# Replacements in a minibinder against 2'-5' RNA ligase

The target is a 2'-5' RNA ligase from Alphaproteobacteria.

Target sequence: MITVRPTDRLFFAVRPDAEAVEAICSARRKLCEKAGLSGPEVPPEHLHVTLWRVADYVVPPTSEDIDAIVRQAGTVEMPPFRLSFRCAKSVSRGALVLSAGRGCTDLERLSSRLRDALTSPDAERKHAFRPHMTLMRSETILPERRLKAIAWTVREIVLVHSLLGKATHRPVGRLPLRTRQLPLPGFDF

Starting binder sequence: MYKFIEKLGDKLVYAILSNEESVLAIDYDPEEKALIIHAIDEFGEKEYIFKKGDNIEEIVEKIYLEFGGDEEMLNELRKVLKEV

The predicted pose of the binder on its target:
Amino acid sequence: MITVRPTDRLFFAVRPDAEAVEAICSARRKLCEKAGLSGPEVPPEHLHVTLWRVADYVVPPTSEDIDAIVRQAGTVEMPPFRLSFRCAKSVSRGALVLSAGRGCTDLERLSSRLRDALTSPDAERKHAFRPHMTLMRSETILPERRLKAIAWTVREIVLVHSLLGKATHRPVGRLPLRTRQLPLPGFDF
Amino acid sequence: MYKFIEKLGDKLVYAILSNEESVLAIDYDPEEKALIIHAIDEFGEKEYIFKKGDNIEEIVEKIYLEFGGDEEMLNELRKVLKEV
């Protein structure tokens, strides 16, 4: 029997800016020190909030697959918005995450618009979008606690090509957030 | 959550259960008469073996604690394991 498992993932994410990355890493360091957490950490360059998982692949996606996905996602209209995280907690599998409490309406809207642009209107089940940022894995369970707010302005989304199980993220598309498509040159309305 | 289940007749051939954080790839090994569960996430992968007669809730709990999975994903895993 030939067994086939996925090796590659494409997903859209927002990434923290440099100042937010520094704040996240500082907060993680303090949490680890105070609560005695240890385990593999997400590298600063991999810190992200997943918006939408496009697909898992059993062979690598082609450049044509990626280009088509980027073109479809490019139809999404969304102005830049402020994103803030104020809570940290362990989730059920021992991952320490930053979780967004209230005030994630713009991120939820962006994720929903991206889903609608990338799937058929009959896409089956409700998507429960619970934005979070994974910081590290740890067997020690940290109950929910509040932090000094970590915030940044979301100005773009990134299509990430992940090699599953190999801790490898490749940004393969960047899409700026904008409110409308500009007219073609020479056609004024 | 994504799922894919392939059967030959009434026997499971393989299944894929995935969410934003993890993948469970489940193969039936006819020589070992066991399901092989590959749990994959950002930090790596691990293999679990489930044979007929094994405690379903015990292996689901172990996977839940080590790799997670949402309630829907774990319920689908239970259904797959009952087919052994």

Nothing here has been measured: every structure and every effect on binding is a computed prediction.

Design 1. Glu20→Leu/Ile37→Val leaves a binder that is predicted to be weaker than the starting sequence, our first baseline. The first replacement trades a charged loop residue for a hydrophobic one, and the second trims a carbon from a side chain in the binder's fourth strand. Neither the baseline nor this variant settles reliably on the target, so there are no trustworthy contacts to explain the loss. The baseline stays.

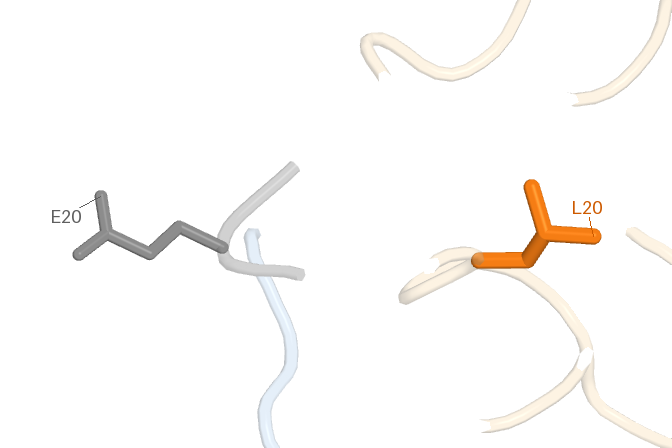
Glu20→Leu, with the old binder laid onto the new pose; close-ups show old side chains in gray, new ones in orange and target residues in blue, though here none of the target is near enough to draw. In every panel, a dashed line is a polar contact in that particular model; the text follows the consensus of the predictions, so the two can differ.

Design 2. Under Leu65→Ile/Glu66→Lys, the interface with the target is expected to become weaker. Both positions lie in the binder's helix. Isoleucine branches close to the backbone and generally suits a helix less well than leucine, while lysine reverses the charge at the next position. Either could matter, but the binder's placement remains uncertain and the cause cannot be traced. Both replacements are dropped.

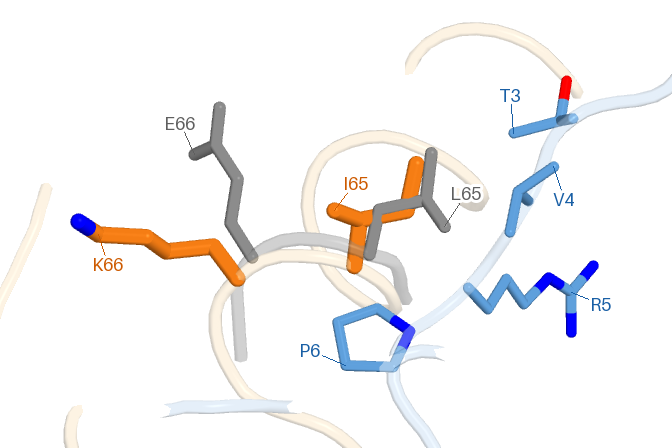
Leu65→Ile/Glu66→Lys, with the old binder laid onto the new pose, near target Thr3, Val4, Arg5 and Pro6.

Design 3. My read of the prediction for Glu20→Gln/Glu21→Ala is a probable loss in affinity. The pair removes both negative charges from the loop after the binder's second strand, keeping a polar group at position 20 and only a methyl at 21. The loop's acidity may be useful, although without a dependable model of the complex that is only a guess. The baseline is unchanged.

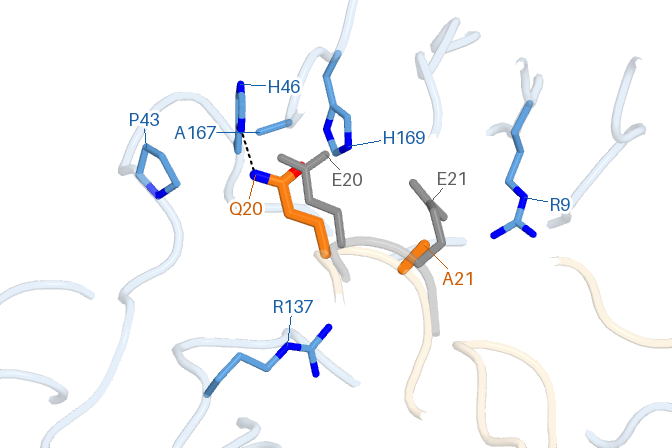
Glu20→Gln/Glu21→Ala, with the old binder laid onto the new pose, among target residues including Arg9, His46, Arg137 and His169.

Design 4. For Glu20→Gln/Glu21→Lys, predicted affinity falls in the compromised class. Position 21 now carries a positive charge, and the binder still finds no well-defined seat on the target. Neither a small neutral residue nor a long basic one helps here, but both arrive with Gln20, so the blame cannot be divided between the positions. The glutamates stay.

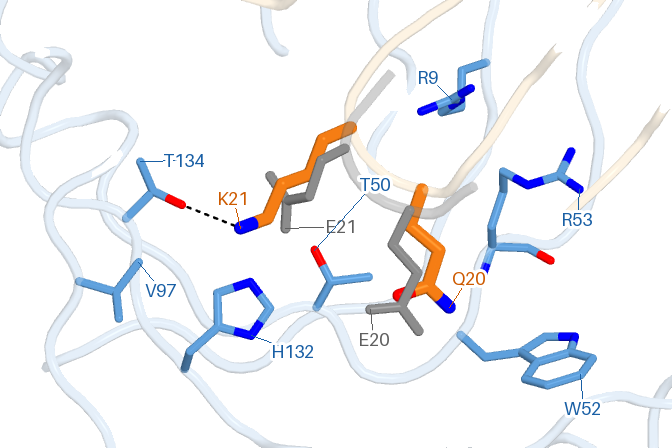
Glu20→Gln/Glu21→Lys, with target residues including Arg9, Thr50, Arg53 and His132.

Design 5. With Ser18→Asp/Asn19→Gln/Ile40→Gln introduced, the computed affinity for the target falls. The binder's second strand gains a charge and a longer amide, and its fourth strand gives up a hydrophobic side chain for a polar one. The complex is ill-defined both before and after, so contacts offer no explanation. The starting sequence remains the baseline.

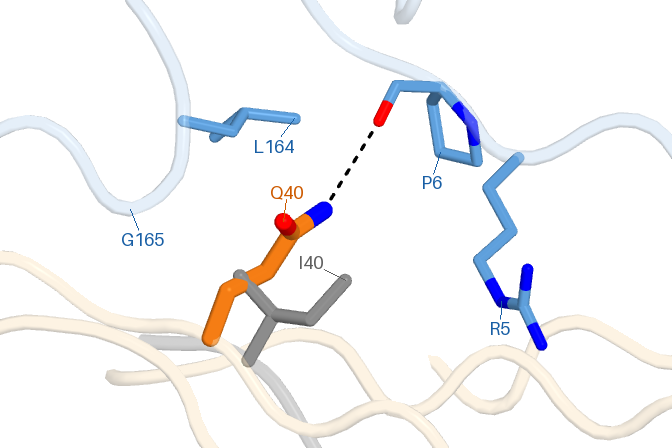
Ile40→Gln, with target Arg5, Pro6, Leu164 and Gly165.

Design 6. Put simply, Glu6→Lys/Asp27→Glu is predicted to make this binder stick more tightly. The model now places the binder well enough for contacts to be read. Lys6, in the first strand, makes no lasting contact, and Glu27, in the third, only grazes Thr3 in the target's N-terminal loop. The extra reach of glutamate might help, or the charge reversal might act through the binder's own fold, but so light a touch does not explain the gain. Both replacements enter the baseline.

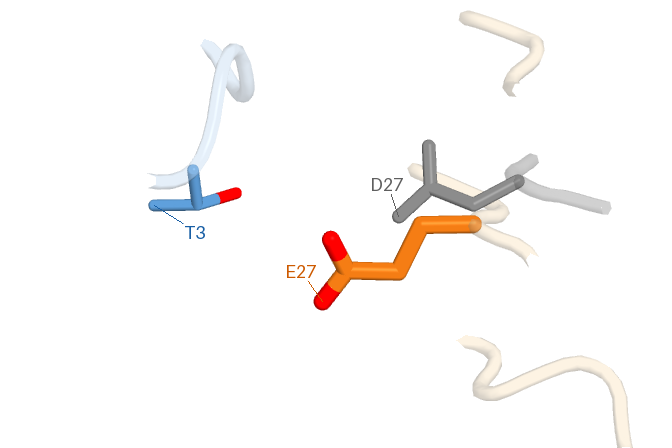
Asp27→Glu, with target Thr3.

Design 7. Asn19→Lys/Glu45→Gln leaves a weaker binder in the prediction. In the baseline, the backbone of binder Asn19 hydrogen-bonds to target Arg9, and Glu45, in the binder's fifth strand, forms a salt bridge with target Arg5. After the replacements, the binder's position becomes uncertain again. Glutamine has no charge to sustain the salt bridge, and lysine brings a positive charge toward an arginine, so both changes plausibly suit this basic surface poorly. Neither is kept.

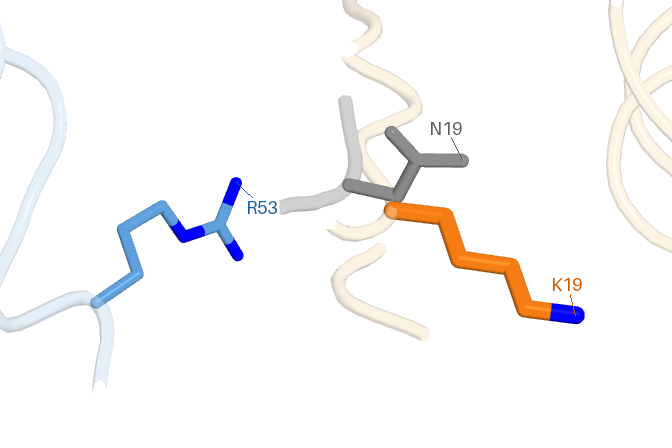
Asn19→Lys, with target Arg53.

Design 8. Under Val23→Asp/Glu42→Gln/Gly44→Tyr, the modelled interface becomes much weaker. Binder Val23, in the third strand, had rested against target Pro6. The binder's loop residue Glu42 had brushed target Val42, His48, Thr134 and Ala167, and its Gly44 had just reached target Gly165. The variant has no reliable placement. A carboxylate is a poor partner for a proline ring, and a tyrosine may not fit where glycine approaches the target, though none of the changes is tested alone. The baseline holds.

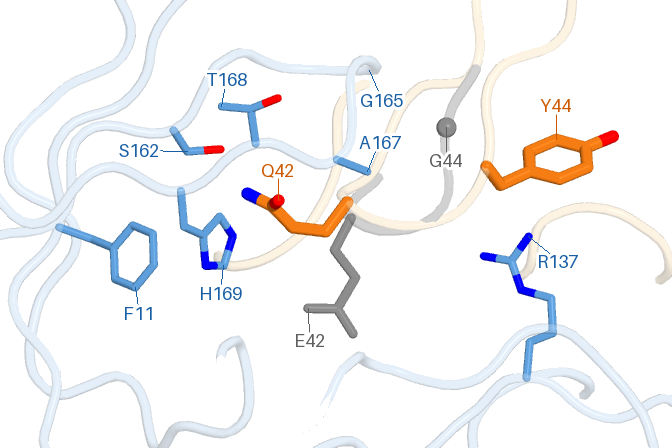
Glu42→Gln/Gly44→Tyr, with the variant laid onto the earlier design's pose, among target residues including Arg137, Gly165 and Ala167.

Design 9. I read the prediction for Val23→Phe/Asp41→Ser as a large probable loss in affinity. Val23 again gives up its place against target Pro6, while Asp41, in the binder's fourth strand, had formed a salt bridge with target Arg137. The model can no longer dock the binder convincingly. Since designs with a charged or a bulky residue at 23 both fare badly, that site may need a compact hydrophobic group, although Ser41 could also be responsible here. Both replacements are discarded.

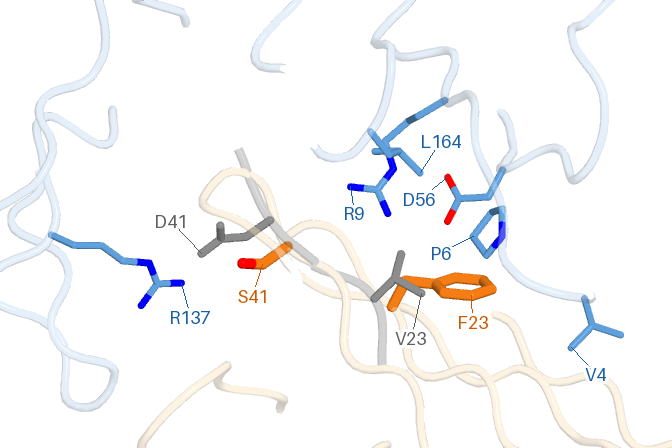
Val23→Phe/Asp41→Ser, with target residues including Val4, Pro6, Arg137 and Leu164.

Design 10. For Glu27→Asn/His38→Gln/Phe67→Val, predicted affinity ranks as greatly improved. Where Glu27 only skimmed target Thr3, Asn27 lies against it and hydrogen-bonds to the backbone of target Val4. A short amide suits an exposed stretch of backbone because it can both donate and accept hydrogen bonds. The other contacts get lighter. In the fourth strand, His38 had leaned on target Arg5, whereas Gln38 just touches Thr3 and Arg5. In the helix, Phe67 had a backbone hydrogen bond to target Arg137, whereas Val67 merely grazes target Arg93. Asn27 offers the most visible explanation, but its share is not isolated. All three join the baseline.

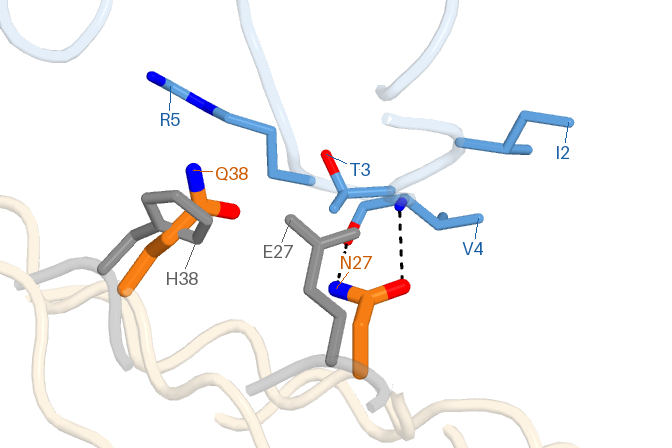
Glu27→Asn/His38→Gln, with target Ile2, Thr3, Val4 and Arg5.

Design 11. With Tyr2→Glu/Asn27→Ile introduced, predicted affinity falls sharply. Tyr2, in the binder's first strand, had lain against target Arg53, and glutamate hardly reaches that residue despite its complementary charge. Ile27 sits against target Val4, but loses the contact with Thr3 and has no side-chain group to make the hydrogen bond. Binder Tyr14 also loses its contact with Val4. The result fits the idea that the asparagine's hydrogen bond anchors this loop, although losing Tyr2 may cost as well. The baseline keeps both residues.

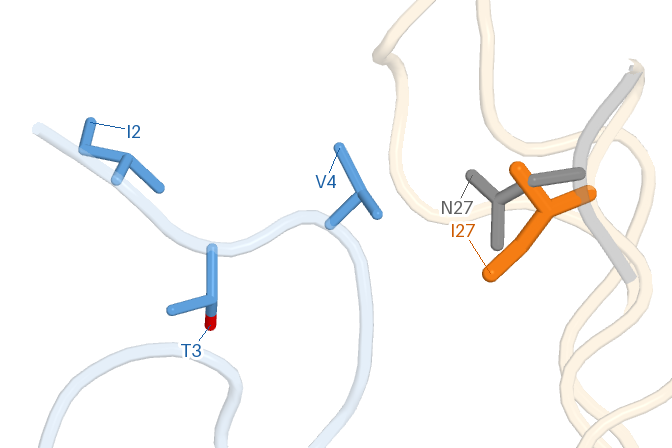
Asn27→Ile, with target Ile2, Thr3 and Val4.

Design 12. In plain terms, Asp41→Asn/Glu61→Asp should, by the model, make the binder hold on more tightly. Position 41 gives up its salt bridge with target Arg137, and the asparagine only brushes Arg137 and Gly165. Helix position 61 has no persistent target contact in either form. Elsewhere, the backbones of binder Leu65 and Val67 gain hydrogen bonds to Arg137. One reading is that the arginine, released from the aspartate, is free to engage the end of the helix. The salt bridge appears dispensable in this setting, which also cautions against blaming its loss for design 9. Both replacements are carried forward.

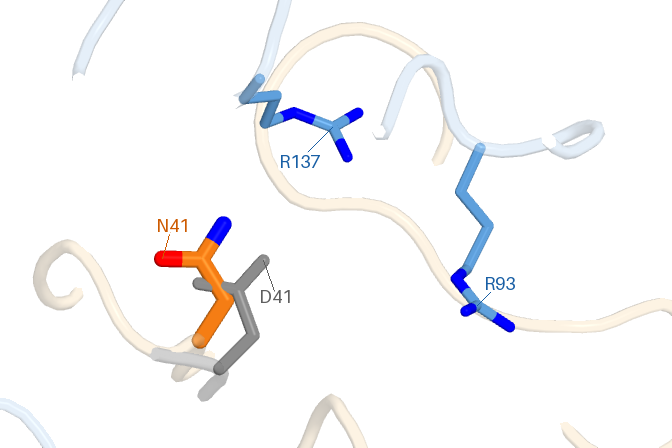
Asp41→Asn, with target Arg93 and Arg137.

Design 13. Ile16→Phe/Asp70→Thr leaves a binder predicted to be about as good as the baseline. Ile16, in the second strand, contacts target Pro6, while the larger phenylalanine spreads across Val4, Arg5, Pro6 and Val58. Binder Ile36 also comes to rest on target Thr3. Loop position 70 makes no stable contact before or after. The added contact brings no net gain, perhaps because fitting the ring carries a cost or because Thr70 offsets it. The baseline stays as it is.

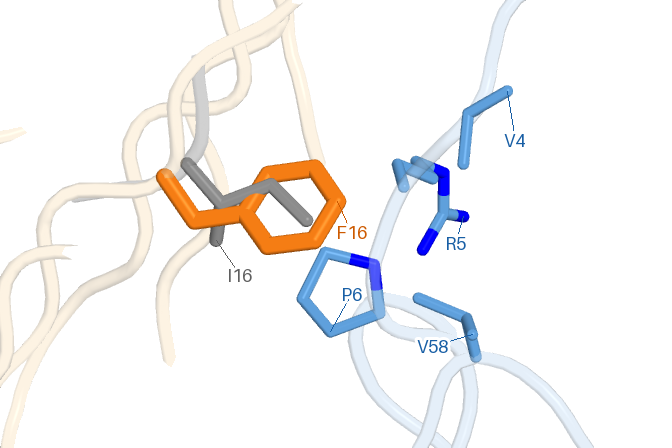
Ile16→Phe, with target Val4, Arg5, Pro6 and Val58.

Design 14. Under Ile16→Trp/Tyr28→Trp, the computed interface becomes weaker. Trp16 keeps the contact with target Pro6 and adds Val58, while position 28, in the third strand, only skims target Met1 with either ring. Binder Asn19 gains a backbone hydrogen bond to target Arg53, and binder Asn27 picks up Met1 but no longer lies against Val4. The extra bulk may be nudging the target's N-terminal loop out of its preferred fit. Neither tryptophan is kept.

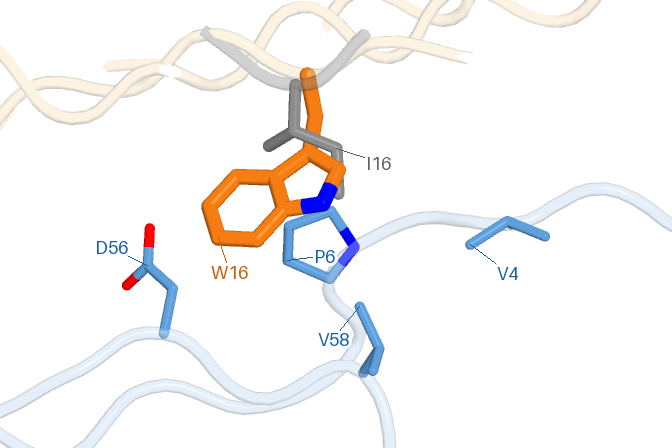
Ile16→Trp, with target Val4, Pro6, Asp56 and Val58.

Design 15. My reading of the model on Glu21→Trp/Glu66→Ile is a probable steep loss in affinity. In the baseline, binder Glu21 hydrogen-bonds to His132 on a target strand, and binder Glu66 lightly touches target Arg137. With large or branched hydrophobic groups replacing these acids, the binder has no dependable position. The polar, basic surface probably suits the glutamates better. That agrees with designs 2 to 4, though neither position is ever changed alone. The baseline stands.

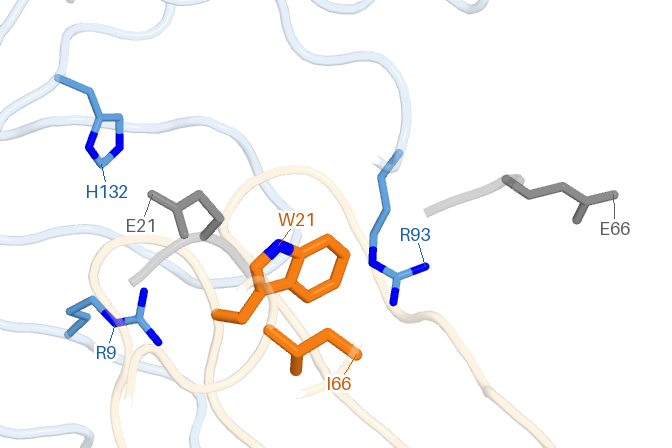
Glu21→Trp/Glu66→Ile, with target Arg9, Arg93 and His132.

Design 16. For Ile40→Asp/Leu65→Phe, the predicted affinity class is compromised. Binder Ile40 had nestled against target Arg5 and Leu164. Asp40 forms a salt bridge with Arg5 and contacts Leu164 and Gly165, and binder Val23 also reaches Leu164. Phe65 lies against target Glu139 but lacks the backbone hydrogen bond that Leu65 made to Arg137. The new salt bridge may not repay the cost of putting a charge beside a leucine, or the lost helix bond may dominate. Both replacements are dropped.

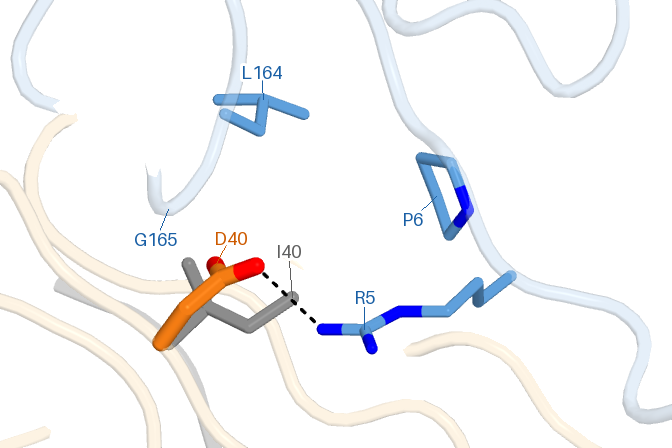
Ile40→Asp, with target Arg5, Pro6, Leu164 and Gly165.

The best design overall is design 12. Relative to the start, it carries Glu6→Lys/Asp27→Asn/His38→Gln/Asp41→Asn/Glu61→Asp/Phe67→Val. It is predicted to bind far better, and its interface is modelled with confidence.

Final binder sequence: MYKFIKKLGDKLVYAILSNEESVLAINYDPEEKALIIQAINEFGEKEYIFKKGDNIEEIVDKIYLEVGGDEEMLNELRKVLKEV

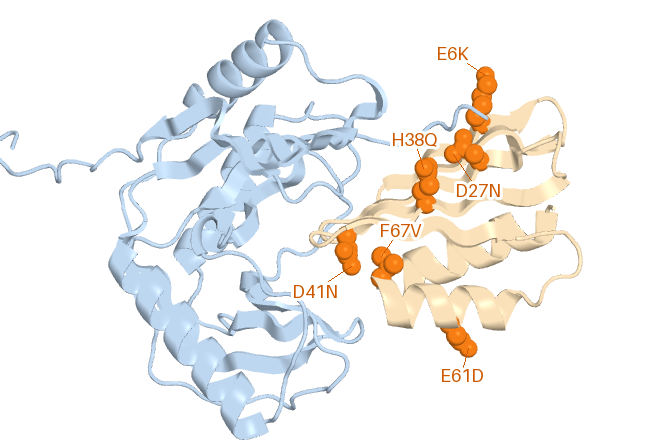
The whole final complex, with the target in pale blue, the binder in pale orange and the side chains that differ from the start as orange spheres.

The predictions favor a binder whose sheet cradles the target's N-terminal loop with a mix of hydrophobic and polar side chains. Binder Ile16 and Val23 meet target Pro6, Tyr14 meets Val4, and Ala25 and Ile40 lie along Arg5, with Ile40 also reaching Leu164. Short amides suit binder positions 27 and 38: in the final model, Asn27 bonds to the backbone of target Val4 and Gln38 to Thr3. An acid at binder position 45 pairs with target Arg5.

On the target's strands, the predictions favor hydrogen bonds from a polar, acidic stretch of the binder. Binder Ser18 bonds to target Arg53 and Asp56, the backbones of Asn19 and Glu20 to Arg9, Glu20 also to Thr50, and Glu21 to His132. Target Arg137 is held by the backbones of binder Tyr64, Leu65 and Val67, an arrangement seen with a neutral asparagine at 41. Aromatic rings complete that side, with binder Phe43 against target Pro40, Glu41, Val42, Met136 and Arg137, and Tyr64 against Ser92 and Arg93.

The predictions discourage removing the binder's acids at 20, 21, 45 and 66, putting charge or bulk at 23, making 40 polar or 27 hydrophobic, and replacing Leu65. A larger ring at 16 shows no benefit. Each warning rests on replacements made together, so it is firmer for the combination than for any one position. A new salt bridge or a wider contact is not enough by itself to raise predicted affinity, and the favored designs preserve the hydrogen bonds to the target's Val4 backbone and Arg137.